The target was the ribosomal processing cysteine protease Prp from Aerococcaceae.

Target sequence: MIKIKGQVDTKGAIRQLELSGHAGAGEYGEDIVCAAVSSQVISVENSLERLVGLPYDVQVDEVAGGYLKLTVPACSNKQQEHDAQVLLRHLVYALEVLADNYPEFIHLKINQAK

Starting nanobody, numbered sequentially along the chain: QVQLQESGGGLVQAGGSLRLSCAASGRGFSRHAVGWFRQAPGKEREFVAAISSDGDSTKYVDSVKGRFTISRDNSKNTVYLEMNSLKPEDTAVYYCGASLFMTEDKVPEDLVDYWGQGTQVTVSS

Every structure and outcome described here was computed by a prediction model, and no binding was measured.

Design 1 made the substitution Ser57→Arg in CDR2 and underperformed the starting nanobody in silico. Serine had only grazed the target's Ala113 and Lys114. Arginine rested against Ala113, but the binder's Lys59 lost its hydrogen bond to the Lys114 backbone. Another positive charge may have been unwelcome near these lysines. The starting nanobody remained the parent sequence, the best so far and the basis for the next design.

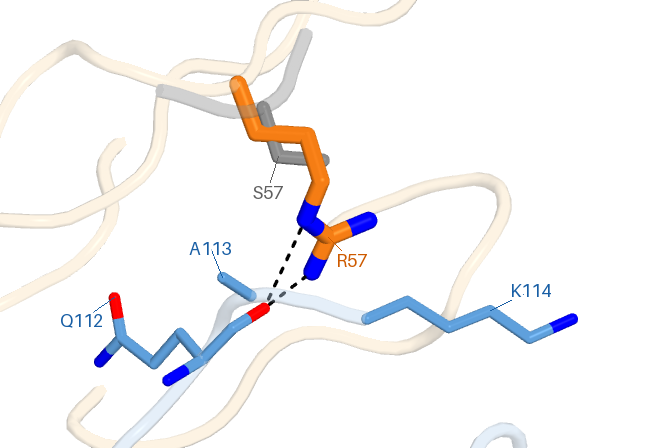
Ser57→Arg, with the old side chain in gray, the new one in orange, and target residues Gln112, Ala113 and Lys114 in blue. Dashes in these pictures mark polar contacts in a single prediction; the description keeps to bonds found in a majority of the models.

Design 2, Gly28→Asp + Ser57→Gln, also underperformed in silico. In CDR1, glycine had brushed the target's Asp100, whereas the like-charged aspartate found no lasting partner. Gln57 hydrogen-bonded to the backbone of target Ala113 and lay against Lys114, and binder Asp54 gained a salt bridge to target Lys109. Losses at the binder's Arg31, Ser53 and Lys59 may have outweighed these gains, though neither substitution was tested alone.

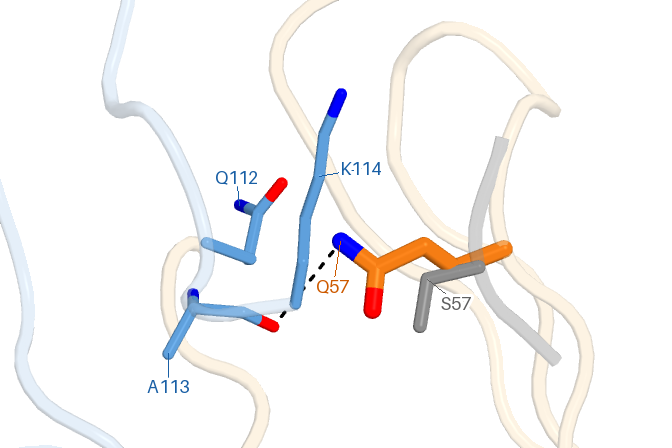
Ser57→Gln beside the target's Gln112, Ala113 and Lys114.

With Asp113→Pro in CDR3, design 3 underperformed the parent sequence in silico. Aspartate had packed against the target's Tyr93 and hydrogen-bonded to it, while proline, with no polar side-chain group, scarcely reached it. The binder's Lys59 and Met102 also lost their hydrogen bonds to the backbone of the target's C-terminal tail.

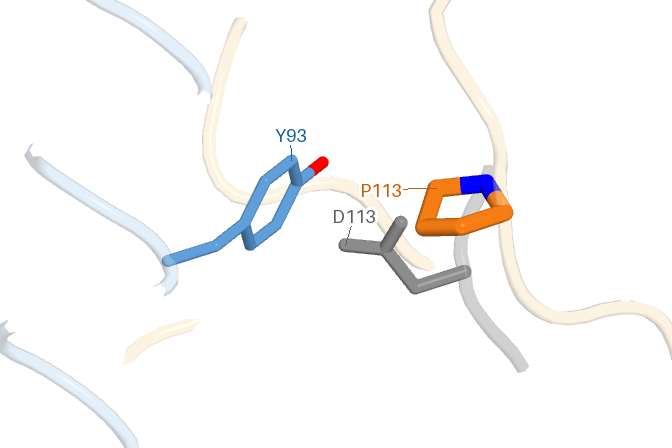
Asp113→Pro next to target Tyr93.

Design 4 carried Leu100→His in CDR3 and underperformed in silico. Leucine had lain against Tyr93 and Glu96 on a target helix. Histidine contacted the target's Val92, Tyr93 and Ile110 and hydrogen-bonded to Glu96, but binder Phe101 came off Tyr93 and binder Met102 lost its backbone bond to target Ala113. The polar ring may have fitted at its neighbours' expense.

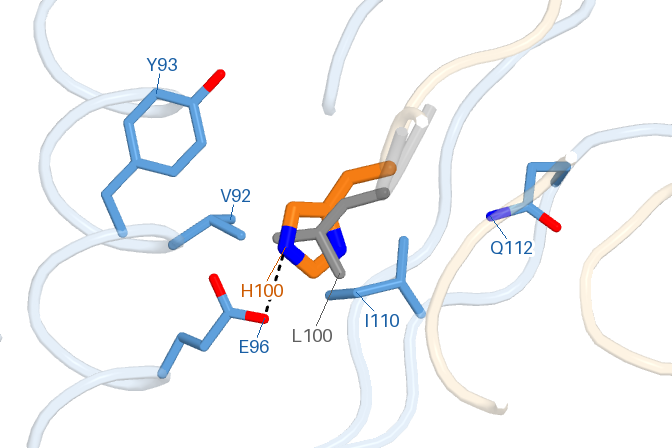
Leu100→His among target residues Val92, Tyr93, Glu96, Ile110 and Gln112.

Arg31→Phe + Ser52→Asp, in CDR1 and CDR2, gave design 5, which underperformed by a wide margin in silico. Arg31 had formed salt bridges with the target's Glu96 and Asp100, and Ser52 had lightly touched target Gln112. The variant could not be placed reliably on the target, so its contacts were unknown. Removing a positive charge from an acidic patch was a plausible cause, but the aspartate could also have contributed.

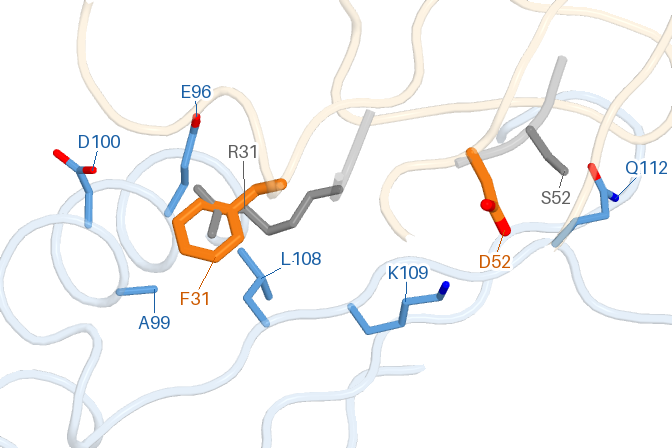
Arg31→Phe + Ser52→Asp with target residues including Glu96, Asp100, Leu108 and Gln112.

Design 6 combined Ser52→Gly + Thr103→Trp and underperformed the parent sequence in silico. Glycine, like serine, only skimmed the target's Gln112. In CDR3, threonine had leaned on target Lys11; tryptophan kept that contact, reached Gly12 and hydrogen-bonded to the Lys11 backbone. These added contacts did not explain the decline.

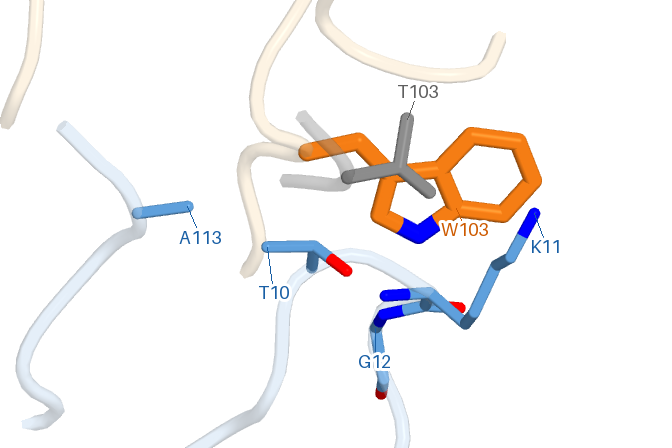
Thr103→Trp beside the target's Thr10, Lys11, Gly12 and Ala113.

In design 7, the CDR3 substitution Met102→Phe underperformed sharply in silico. Phenylalanine preserved methionine's packing against target Gln112 and its backbone bond to Ala113. Elsewhere, binder Arg31 stopped packing against target Glu96, and binder Ser53 and Lys59 lost hydrogen bonds to the target's tail. A rigid ring in place of a flexible chain may have shifted how the other loops sat.

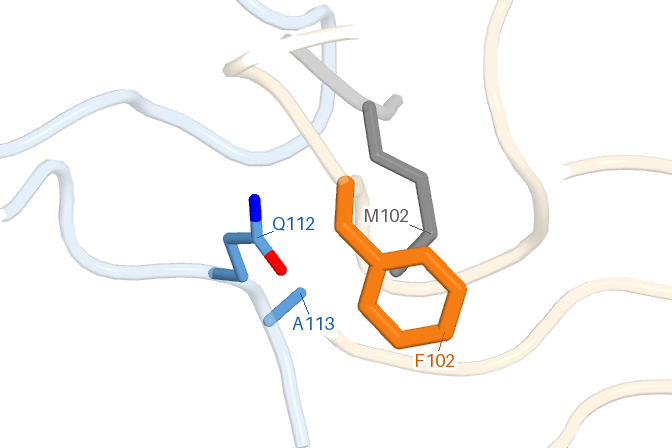
Met102→Phe with target Gln112 and Ala113.

Design 8, Thr103→Tyr, greatly underperformed in silico. Tyrosine spread across the target's Thr10, Lys11 and Gly12, where threonine had met only Lys11, yet the binder's Arg31, Ser53 and Lys59 suffered the same losses as in design 7. Broader local packing apparently did not compensate for disturbing CDR1 and CDR2.

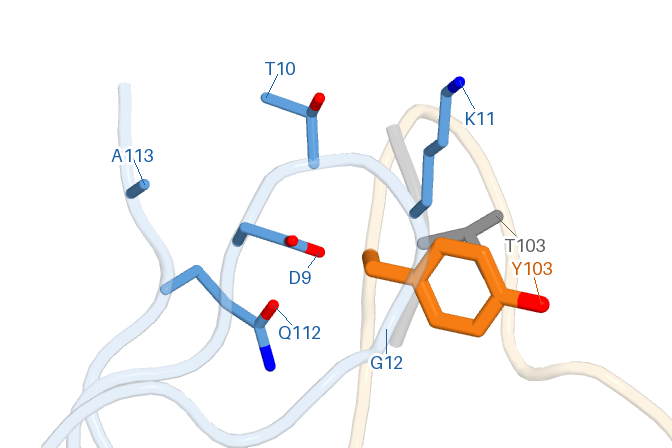
Thr103→Tyr with target residues Asp9 to Gly12, Gln112 and Ala113.

Design 9 introduced Leu100→Ile, which underperformed the parent sequence in silico. Isoleucine retained the contact with target Tyr93 and the backbone hydrogen bond to Gln112, while trading Glu96 for Val92 and Ile110. Nothing was lost elsewhere, leaving no clear cause. Histidine had made a similar shift in packing, so leucine's shape may simply have suited this site better.

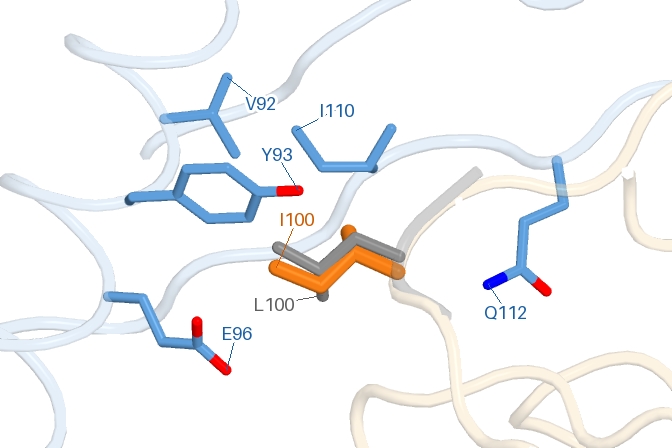
Leu100→Ile among the target's Val92, Tyr93, Glu96, Ile110 and Gln112.

With Arg31→Tyr, design 10 underperformed heavily in silico. Tyrosine lay against the target's Ala99 and Leu108, but the salt bridges to Glu96 and Asp100 and the backbone hydrogen bond to Gln112 were gone. Binder Ser53 and Glu104 lost hydrogen bonds too, although Asp54 paired with target Lys109. Together with design 5, this suggested that a neutral ring was a poor replacement for arginine at the acidic helix.

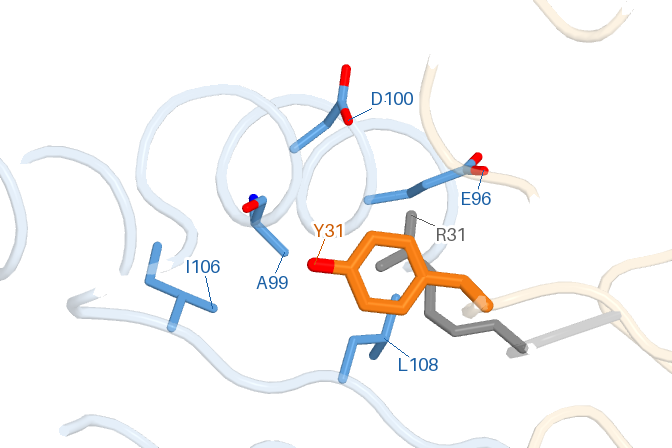
Arg31→Tyr near target Glu96, Ala99, Asp100, Ile106 and Leu108.

Design 11 carried Leu111→Phe + Asp113→Glu in CDR3 and outperformed the parent sequence in silico. Phenylalanine kept leucine's contact with target Arg89 and extended to Gly12. Glutamate still packed against target Tyr93, but lost the hydrogen bond and sat near the like-charged Glu96. Binder Met102 also lost its backbone bond to target Ala113. The reach to Gly12 may have helped, though the substitutions were not tested separately. Both were carried forward as the new parent sequence.

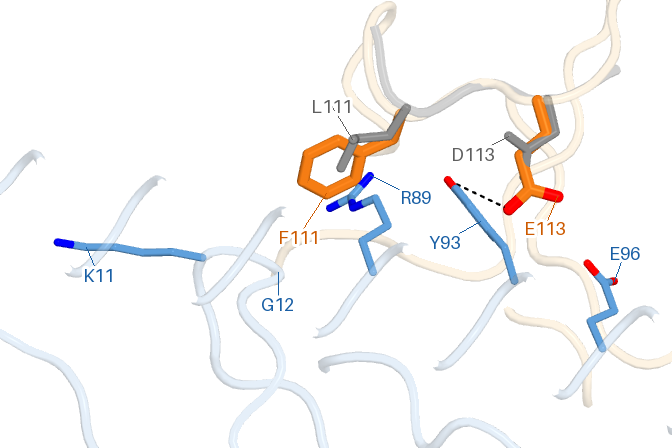
Leu111→Phe + Asp113→Glu with the target's Lys11, Gly12, Arg89, Tyr93 and Glu96.

Leu100→His + Phe101→Leu, in design 12, severely underperformed the new parent sequence in silico. Phe101 had occupied a largely hydrophobic site formed by the target's Val8, Ile14, Arg89, Val92, Tyr93 and Ile110, with Leu100 on the adjacent helix surface. No dependable binding arrangement emerged for the variant. Leucine may have underfilled the site, but histidine had already been unfavorable alone and could have shared the blame.

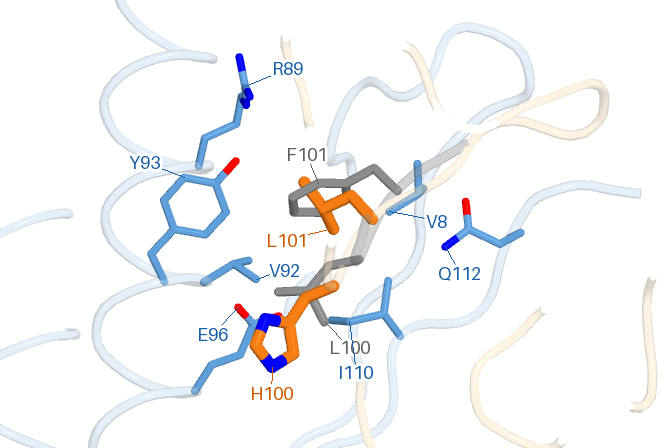
Leu100→His + Phe101→Leu with target residues including Val8, Arg89, Val92, Tyr93 and Ile110.

Design 13, Ala33→Trp + Phe101→Arg, underperformed by a large margin in silico. In CDR1, tryptophan pressed against target Gln112, which alanine had hardly reached, while binder Arg31 and Ser53 lost their hydrogen bonds to it. Arg101 bonded to the backbone of target Gly12, but gave up Val92, Tyr93 and Ile110 and brought its charge near Arg89. Either crowding at Gln112 or charge in the hydrophobic site could have been responsible.

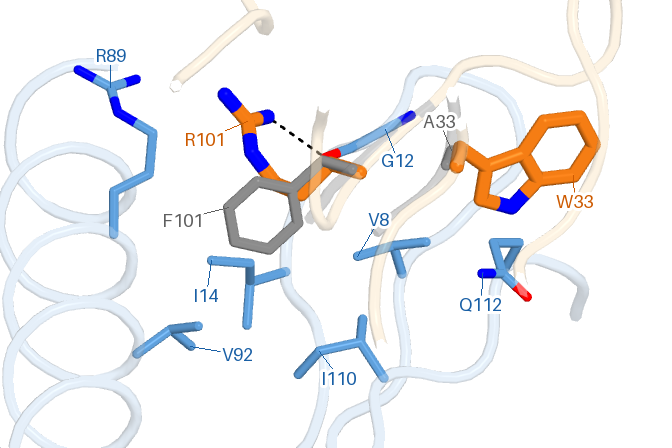
Ala33→Trp + Phe101→Arg with target residues including Val8, Gly12, Ile14, Arg89 and Gln112.

Design 14 made the CDR2 substitution Asp56→Gly and roughly matched the parent sequence in silico. Aspartate had made only glancing contact with target Lys114, and glycine made none that persisted, suggesting that this side chain contributed little. The substitution was not kept.

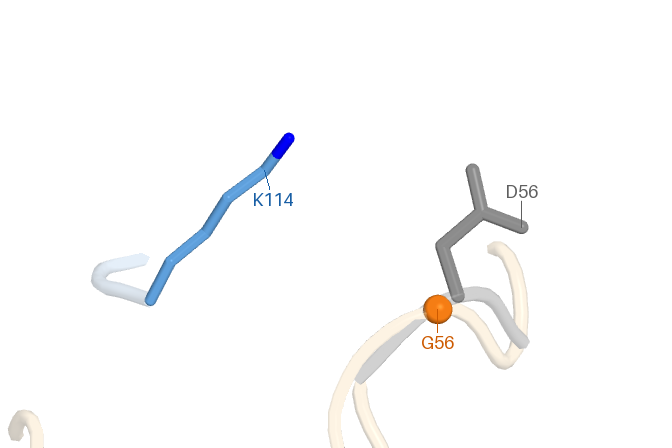
Asp56→Gly near target Lys114.

With Phe111→Met, design 15 outperformed the parent sequence in silico. Methionine stayed against target Gly12 but no longer packed against Arg89, which now hydrogen-bonded to the backbone of binder Asp110. Binder Met102 recovered its backbone bond to target Ala113, and the backbone of binder Gln1 bonded to target Asp100, although binder Arg31 lost its salt bridge to Glu96. The slimmer, flexible side chain may have let CDR3 settle more comfortably. This design became the parent sequence.

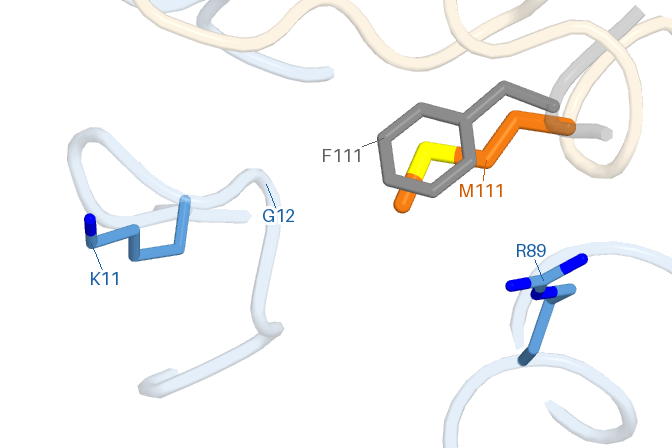
Phe111→Met beside the target's Lys11, Gly12 and Arg89.

Design 16 combined Met102→Tyr + Tyr114→Asn in CDR3 and strongly underperformed in silico. Tyr102 still lay against target Gln112 but lost the backbone bond to Ala113, and Asn114 gave up a faint contact with target Glu96. The binder's Arg31 regained its Glu96 salt bridge, yet Gln1, Arg31 and Ser53 all lost hydrogen bonds. As in design 7, a ring at position 102 appeared disruptive, though the asparagine's share was unknown.

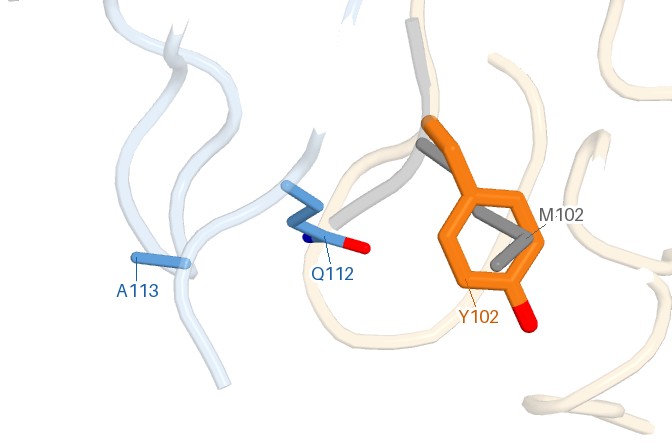
Met102→Tyr with target Gln112 and Ala113.

The best overall was design 15, which differed from the starting nanobody by Leu111→Met + Asp113→Glu, outperformed it in silico and had a confidently predicted interface.

Final sequence: QVQLQESGGGLVQAGGSLRLSCAASGRGFSRHAVGWFRQAPGKEREFVAAISSDGDSTKYVDSVKGRFTISRDNSKNTVYLEMNSLKPEDTAVYYCGASLFMTEDKVPEDMVEYWGQGTQVTVSS

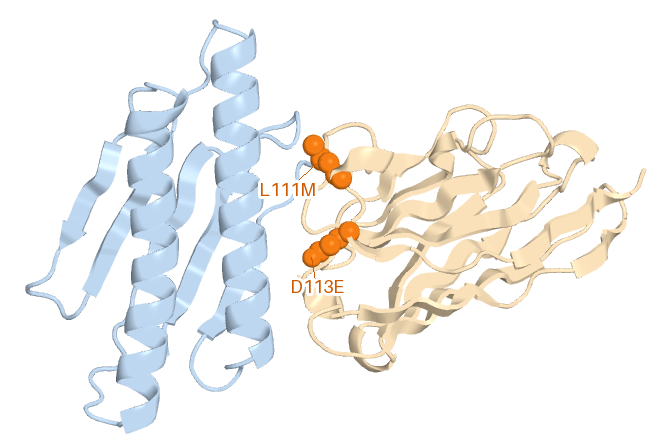
The final complex, with the target in pale blue, the binder in pale orange and the side chains that differ from the start as orange spheres.

Against this target, the predictions favored a hydrophobic CDR3 core, with the binder's Phe101 in the site around target Val8, Ile14 and Ile110, and Leu100 against target Tyr93 and Glu96. They favored a positive side chain at binder position 31, facing the acidic helix around Asp100, and hydrogen bonds from binder Ser53, Lys59 and the Met102 backbone to the target's tail, Gln112 to Lys114. Flexible methionine was preferred at binder positions 102 and 111, and small threonine at 103. An acidic residue at 113 maintained contact with target Tyr93, although glutamate's own benefit was never isolated.

The predictions disfavored designs with aromatic rings at binder positions 31, 102 or 103, a smaller or charged residue at 101, histidine or isoleucine at 100, longer side chains at 57, or proline at 113. New local contacts often came with losses elsewhere, so the modelled results favored judging each substitution across the whole interface, especially the hydrogen bonds to the target's Gln112.